# Side-chain changes in an antibody Fv against a DUF6922 protein

The target was a DUF6922 domain-containing protein from Bacteroidota.

Target sequence: MYFGDYKNFPDVTLNPKLLWEFNLSDFDYSEMRDVVVQRVIERGWPKDWYFILNKYGVEGVKLAIKNLAYLNDKDMIFVSHQFNIPITSMKCYEKKQSVNHTGTPKHFNE

Starting Fv, numbered sequentially along each chain: VH: QVQLQESGPGLVKPSQTLSLTCSFSGFSLTTGGEDLGWIRQPSGKGLEWLAYISGLGSTLYNPSLKSRLTISKDTSKNQVSLKITSVTAADTAVYFCARAGREGFDYWGQGTLVTVSS VL: DIQMTQSTSSLSASVGDRVTITCRASQRIDGNLAWYQQKPGKAVKLLIYYANNLQSGVPSRFSGSGSGTDYTLTISSLQQEDFATYFCQQEYSKYATFGQGTKLEIK

Backbone model:
Amino acid sequence: MYFGDYKNFPDVTLNPKLLWEFNLSDFDYSEMRDVVVQRVIERGWPKDWYFILNKYGVEGVKLAIKNLAYLNDKDMIFVSHQFNIPITSMKCYEKKQSVNHTGTPKHFNE
Amino acid sequence: QVQLQESGPGLVKPSQTLSLTCSFSGFSLTTGGEDLGWIRQPSGKGLEWLAYISGLGSTLYNPSLKSRLTISKDTSKNQVSLKITSVTAADTAVYFCARAGREGFDYWGQGTLVTVSS
Amino acid sequence: DIQMTQSTSSLSASVGDRVTITCRASQRIDGNLAWYQQKPGKAVKLLIYYANNLQSGVPSRFSGSGSGTDYTLTISSLQQEDFATYFCQQEYSKYATFGQGTKLEIK
């Protein structure tokens, strides 16, 4: 697994630019897990991956990945391979097959 | 293949509203992953970032421009627009739109010149 | 607000020269720095991202280095097509800011 040495870096912080759309003063990293994981997949660098792996664990990150509504093809293939997740078990794969391009910002306020 | 193209009025009179459009293809601005930004360059000068809009519809503006900016998108047309109110000669520049992602501004349009003159 | 300074506004060089262009940030930016090339009549081109990663399609004679506040772009053997203006830009803050640019000229 890429970033398998993450336990050696338990004190890394997430680059705050990844979440620029949100008010971080009232941001709950536990409730917003899927959002944080998606942003690290889409825009993160190794430090950010270390952060989510330490914060959520490998199983927490895998659950988030399965639950994402959208990833581009490159990122979908990457996380499927790195986390040993069948691509057909990922919601973003199913939604891409039946497509309506209305991923909305409102689910991030809940 | 990613492409962006700016269009604008060429000439605008002082105090009017400048309206610009970025038409793009090869990516979607309907989900997270990439943002679209506007950058301008006055003649012989450096680059100044103006605004972002995300695939989620969130907006961010350069604070030095005193809320004169409005960015919006029309996802059905793959277009983003930028409006600048109350223009002056200081707003004369080449205006670029660019895609922003993990690798910075990885694709730019060719730019469109806007001159503010009476 | 993070200010980016390119102390050299213009630099003259010959084909085959090794050229170094510098950029300084007003605070530490943790390698969140990109380099761009601008030629008249052409779209701006991303060269380097995250301080030292070469963008796909950019010739290997281009390289980036630096850490903290001090960053460099190096062209190892200057070619005719490399005469252009070069900008650095930080992506540490959500408010993108650019250096003033360094124009690379013949001779």

All structures and effects on binding described here were computed, and none has been tested by experiment.

1. The first variant paired heavy-chain Thr59Ser with light-chain Tyr50Gly. Thr59, in CDR-H2, only grazed target Trp20, while Tyr50, in CDR-L2, lay against target Trp45. The variant was predicted to bind worse than the starting design, which remained the incumbent, or best design so far. It could not be placed reliably on the target, so its contacts were unknown. Glycine has no side chain to replace an aromatic ring, making lost packing the likelier cause, although the changes were not tested separately.

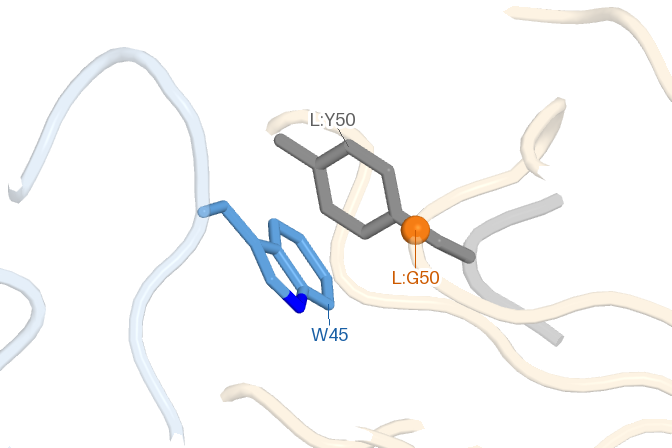
Light-chain Tyr50Gly beside target Trp45, with the old side chain in gray, the new residue in orange and the target in blue. Dashes in these pictures mark polar contacts in a single prediction; the description keeps to bonds found in a majority of the models.

2. Light-chain Asn32Asp altered a CDR-L1 residue that hydrogen-bonded to target Asn15. It came out behind the incumbent in the prediction and was dropped. No dependable binding geometry emerged. Aspartate is nearly the same shape as asparagine, but its side chain is charged and cannot ordinarily donate a hydrogen bond, so this site may need a neutral amide.

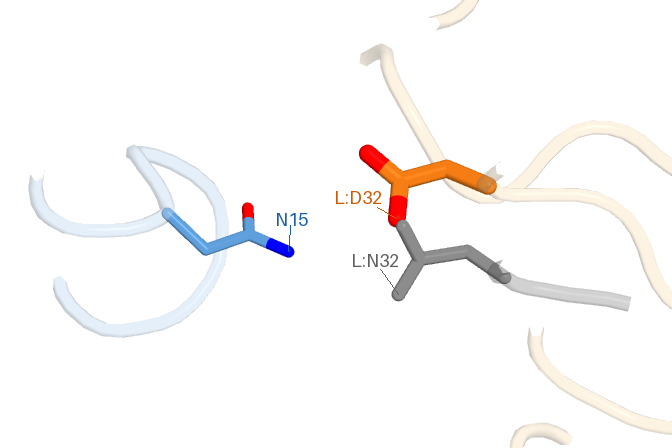
Light-chain Asn32Asp with target Asn15.

3. Heavy-chain Gly32Pro was combined with light-chain Glu91Asp. The CDR-H1 glycine brushed target Glu42 and Tyr70, and the CDR-L3 glutamate formed a salt bridge with target Lys17. Predicted binding was worse, and neither change was kept. With the variant's position uncertain, either explanation remained plausible: proline may have restricted a loop that needed glycine's freedom, or the shorter aspartate may have held its charge too far from the lysine.

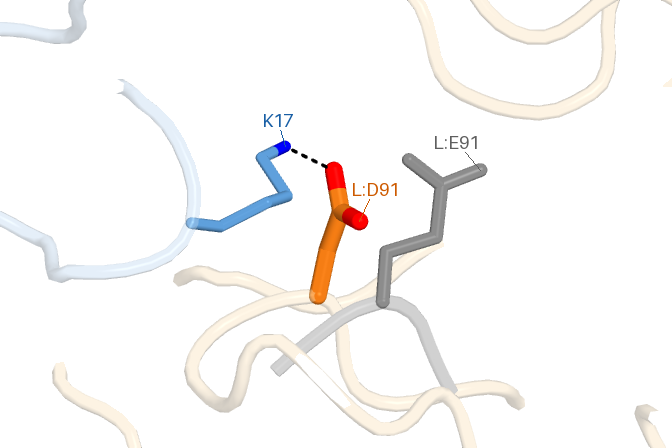
Light-chain Glu91Asp with target Lys17.

4. The next variant carried heavy-chain Thr30Ser and Tyr52His. Thr30, in CDR-H1, had no consistent contact with the target, whereas Tyr52, in CDR-H2, rested against target Trp20. The prediction put the pair behind the incumbent, which stayed in place. The modeled complex was too uncertain to show new contacts. Histidine's smaller, more polar ring may have covered the tryptophan less well, though a cost from the serine could not be excluded.

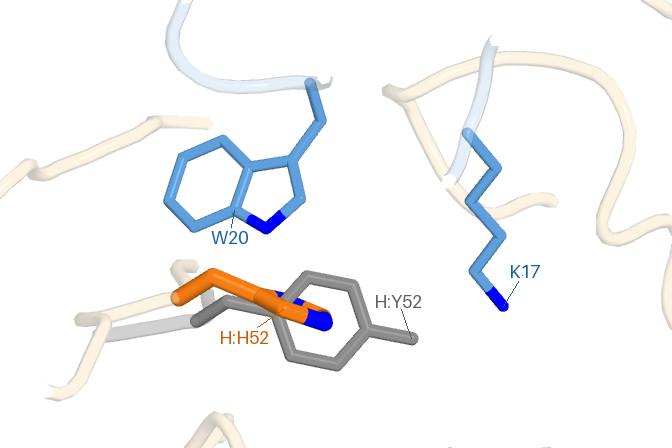
Heavy-chain Tyr52His with target Lys17 and Trp20.

5. Heavy-chain Asp35Met replaced a CDR-H1 residue that packed against target Trp20, hydrogen-bonded to it and formed a salt bridge with target Arg43. This variant was predicted to bind worse and was set aside. It had no well-defined placement on the target. Methionine offers hydrophobic surface but no charge and little hydrogen bonding, which suggests that the aspartate's polar interactions mattered.

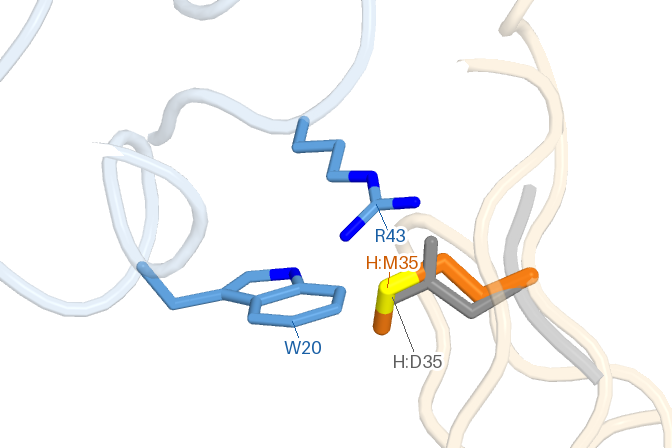
Heavy-chain Asp35Met, overlaid on the incumbent's pose, with target Trp20 and Arg43.

6. In CDR-H2, heavy-chain Ser54Asn changed a residue that sat against target Trp20 and Glu21 and hydrogen-bonded to the latter. The variant came out far ahead in the prediction and became the incumbent. Asn54 kept the packing with Trp20 and the bond to Glu21. Elsewhere, backbone hydrogen bonds appeared from heavy-chain Arg102 to target Trp45 and from light-chain Glu91 to target Asn15, while one from heavy-chain Gly33 to target Arg43 disappeared. The local contacts alone did not explain so large a gain. The longer amide may have reached Glu21 while letting the other loops settle more favorably.

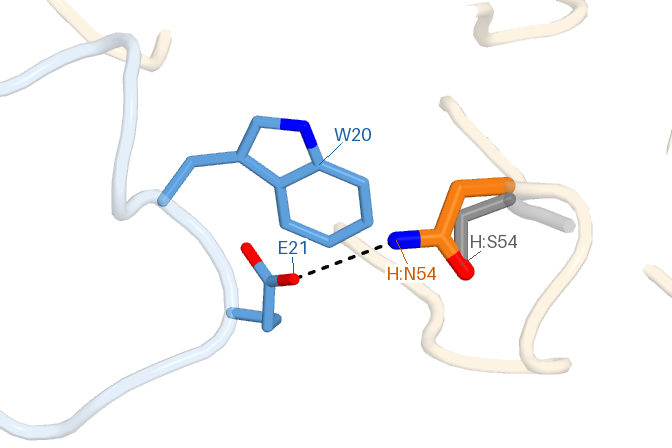
Heavy-chain Ser54Asn with target Trp20 and Glu21.

7. Light-chain Gly31Glu added a side chain at a CDR-L1 position that had made no lasting contact with the target. It was predicted to bind better than the incumbent and was carried forward alongside heavy-chain Asn54. The glutamate formed a salt bridge with target Lys47. Its length and negative charge probably extended the interface to a partner that glycine could not reach.

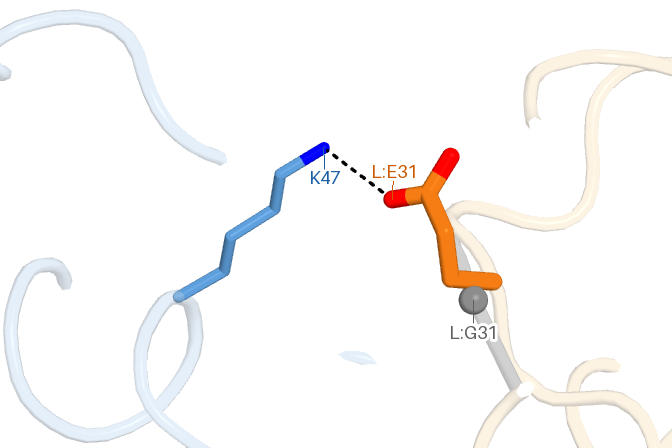
Light-chain Gly31Glu with target Lys47.

8. Heavy-chain Leu60Asn and light-chain Tyr92Arg were tried together. Leu60, in CDR-H2, leaned on target Trp20. Tyr92, in CDR-L3, covered target Asn15 and Pro16, and its backbone hydrogen-bonded to that of target Lys17. In the prediction the variant fell far behind, and both changes were discarded. Its binding arrangement was unresolved. Each change swapped a good packing group for a more polar one, and the arginine may also have been repelled by Lys17, but their shares of the loss could not be separated.

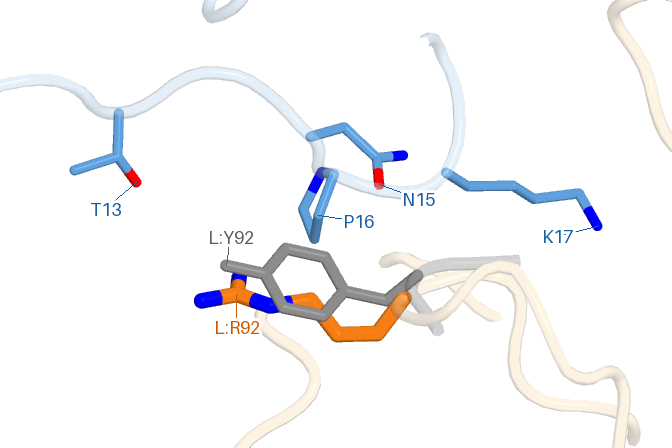
Light-chain Tyr92Arg, overlaid on the incumbent's pose, with target Thr13, Asn15, Pro16 and Lys17.

9. Heavy-chain Asn54Val returned to the CDR-H2 residue that touched target Trp20 and hydrogen-bonded to target Glu21. Binding was predicted to be far worse, so asparagine stayed. No trustworthy complex was obtained. Valine is branched close to the backbone and, unlike serine or asparagine, has no side-chain hydrogen-bond donor. It probably left Glu21 without a partner here and may also have fitted awkwardly.

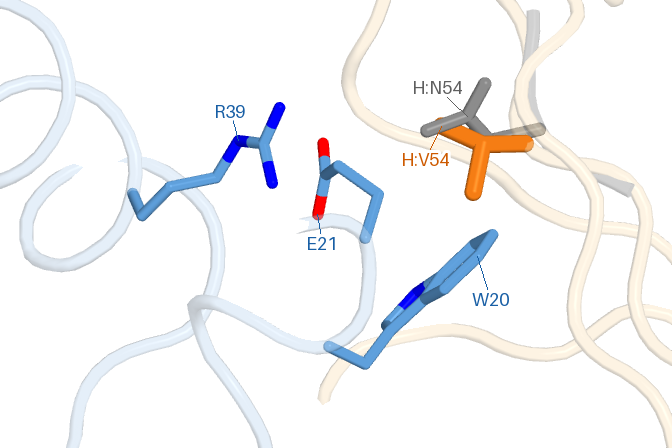
Heavy-chain Asn54Val, overlaid on the incumbent's pose, with target Trp20, Glu21 and Arg39.

10. Light-chain Lys94Ser shortened a CDR-L3 side chain that lay against target Trp20. The variant came out far behind in the prediction, and the incumbent kept its lysine. Serine made only glancing contact with target Pro16, Lys17 and Trp20. Lysine's long hydrocarbon stem can cover an aromatic ring, and losing that cover was the likely cost. A charged residue can thus matter even without a salt bridge.

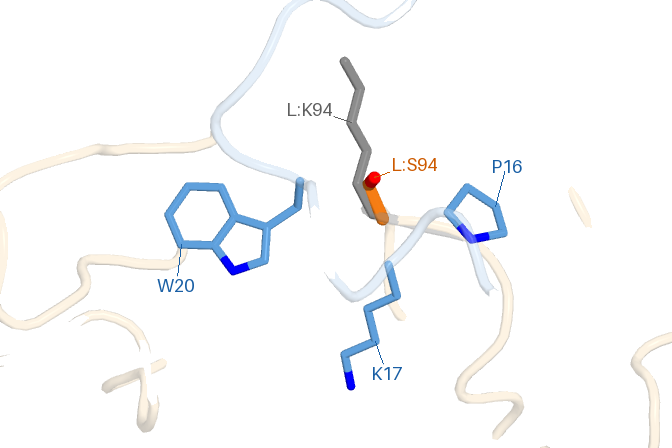
Light-chain Lys94Ser with target Pro16, Lys17 and Trp20.

11. This variant joined heavy-chain Ser58His, in CDR-H2, with heavy-chain Gly101Gln, in CDR-H3. Ser58 nestled against target Trp20 and Glu21, while Gly101 just reached target Arg43. The pair was predicted to bind worse and was not retained. His58 still packed against Trp20 but no longer against Glu21, and Gln101 remained in only marginal contact with Arg43. The added bulk seemed to gain nothing and may have disturbed a close fit, though neither change was assessed alone.

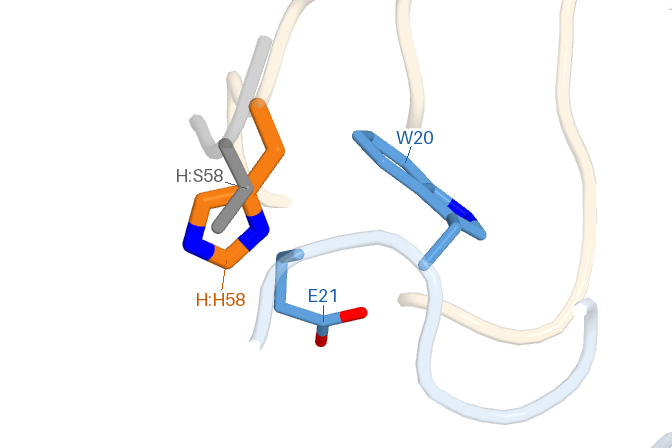
Heavy-chain Ser58His with target Trp20 and Glu21.

12. Heavy-chain Arg102Glu reversed a charge in CDR-H3. In the incumbent, the arginine hydrogen-bonded to the backbone of target Ile41 and Glu42, packed against target Arg43 and Trp45, and formed a salt bridge with target Asp75. Its own backbone also bonded to Trp45. The prediction placed the variant far behind, and arginine was retained. The new contacts could not be determined. A glutamate side chain cannot donate hydrogen bonds to backbone carbonyls and would tend to repel Asp75, so much of this network was probably lost.

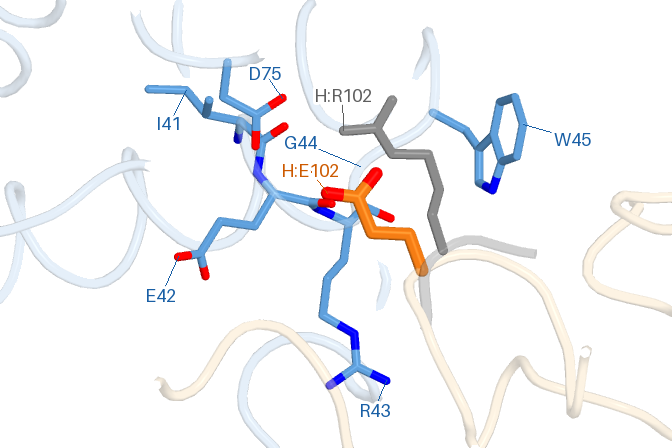
Heavy-chain Arg102Glu, overlaid on the incumbent's pose, with target Ile41, Glu42, Arg43, Gly44, Trp45 and Asp75.

13. Heavy-chain Asn54Arg put a long, positive side chain in place of the amide that contacted target Trp20 and bonded to target Glu21. It was predicted to bind far worse, leaving the incumbent unchanged. Arg54 packed against Trp20 and formed a salt bridge with Glu21, but it also lay close to target Arg39 and Arg43. The backbone hydrogen bond from heavy-chain Gly32 to Arg43 was lost. Repulsion and bulk likely outweighed the new bridge. Together with the serine and valine results, this pointed to a neutral hydrogen-bond donor of moderate length.

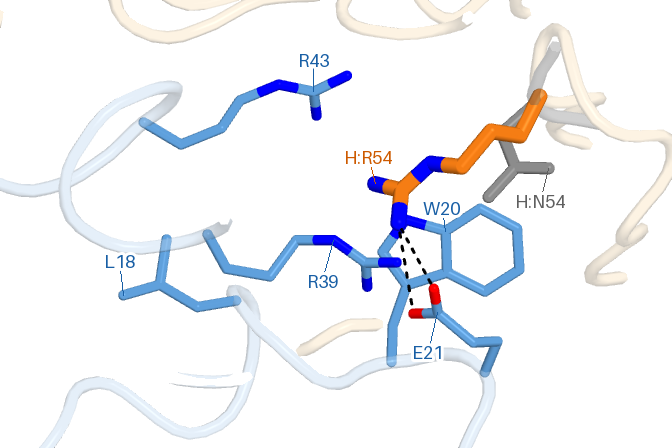
Heavy-chain Asn54Arg with target Leu18, Trp20, Glu21, Arg39 and Arg43.

14. Heavy-chain Glu34Tyr changed a CDR-H1 residue in light contact with target Arg43. The variant came out behind in the prediction and was not carried forward. Tyrosine likewise only skimmed Arg43, while backbone hydrogen bonds vanished from heavy-chain Gly32 to target Arg43 and from heavy-chain Arg102 to target Trp45. The ring may have shifted the neighboring loops without supplying a useful contact of its own.

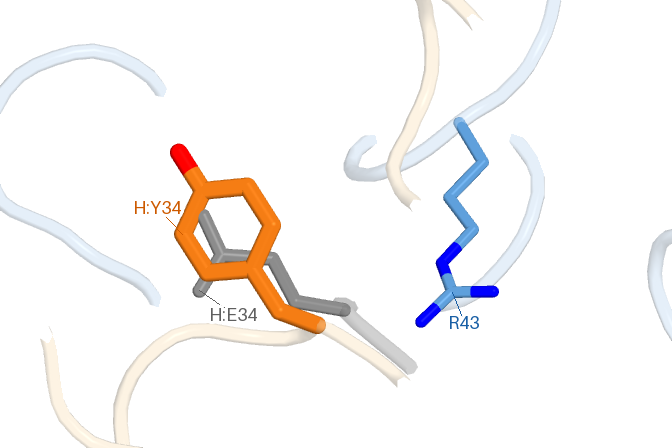
Heavy-chain Glu34Tyr with target Arg43.

15. Heavy-chain Gly33Ala, in CDR-H1, was paired with heavy-chain Ala100Asp, in CDR-H3. In the incumbent, Gly33 made faint contact with target Glu42 and Arg43, and Ala100 with Arg43. The variant was predicted to bind better and became the incumbent. Ala33 packed against Glu42, and Asp100 formed a salt bridge with target Lys17. The added methyl group and the complementary charge could each have helped, but the gain could be assigned only to the pair.

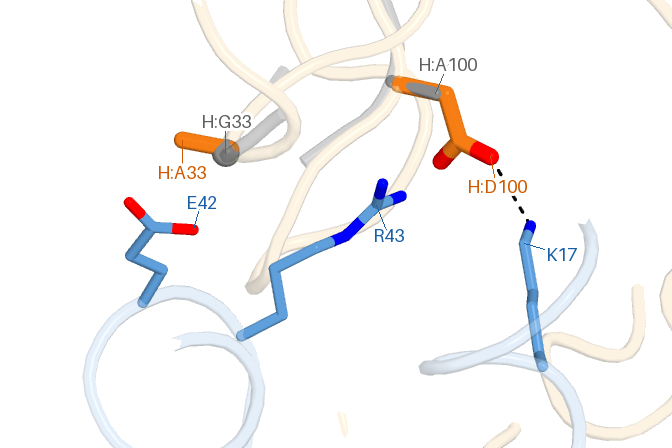
Heavy-chain Gly33Ala and Ala100Asp with target Lys17, Glu42 and Arg43.

This last incumbent was the best design overall and was predicted to bind far better than the start. It carried heavy-chain Gly33Ala, Ser54Asn and Ala100Asp, together with light-chain Gly31Glu.

Final Fv: VH: QVQLQESGPGLVKPSQTLSLTCSFSGFSLTTGAEDLGWIRQPSGKGLEWLAYINGLGSTLYNPSLKSRLTISKDTSKNQVSLKITSVTAADTAVYFCARDGREGFDYWGQGTLVTVSS VL: DIQMTQSTSSLSASVGDRVTITCRASQRIDENLAWYQQKPGKAVKLLIYYANNLQSGVPSRFSGSGSGTDYTLTISSLQQEDFATYFCQQEYSKYATFGQGTKLEIK

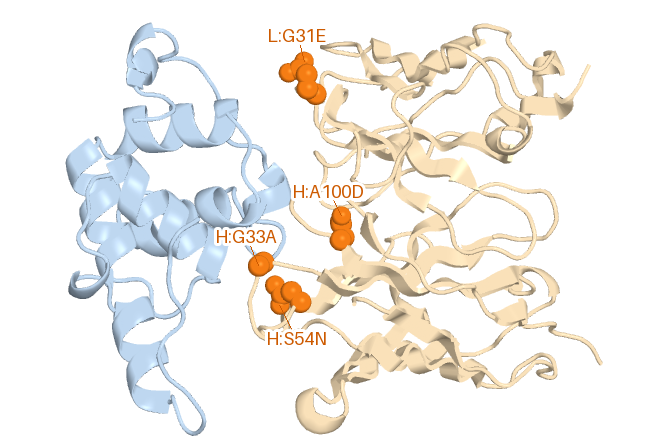
The whole final complex, with the target in pale blue, the binder in pale orange and the side chains that differ from the start as orange spheres.

The predictions favored a binder that surrounded target Trp20 with heavy-chain Asp35, Tyr52, Asn54, Ser58 and Leu60 and light-chain Lys94. Within that group, single changes supported a neutral amide at heavy-chain position 54, bonded to target Glu21, and a long side chain at light-chain position 94. Further packing came from light-chain Tyr49 and Tyr50 on target Trp45, light-chain Tyr92 on target Asn15 and Pro16, and the small heavy-chain Thr31 and Ala33 on target Tyr70 and Glu42, respectively.

They also favored charges matched to their surroundings. Acidic side chains met the target's basic residues: heavy-chain Asp35 at Arg43, light-chain Asp30 and Glu31 at Lys47, and light-chain Glu91 and heavy-chain Asp100 at Lys17. Arginine was preferred at heavy-chain position 102, where it reached target Asp75 and the backbone of target Ile41 and Glu42, and neutral asparagine was preferred at light-chain position 32, facing target Asn15.

The changes to avoid, by these predictions, were those that stripped packing from the target's tryptophans, replaced hydrogen-bonding groups with hydrophobic ones, added bulk without a new contact, or brought like charges together, even where a salt bridge formed in return.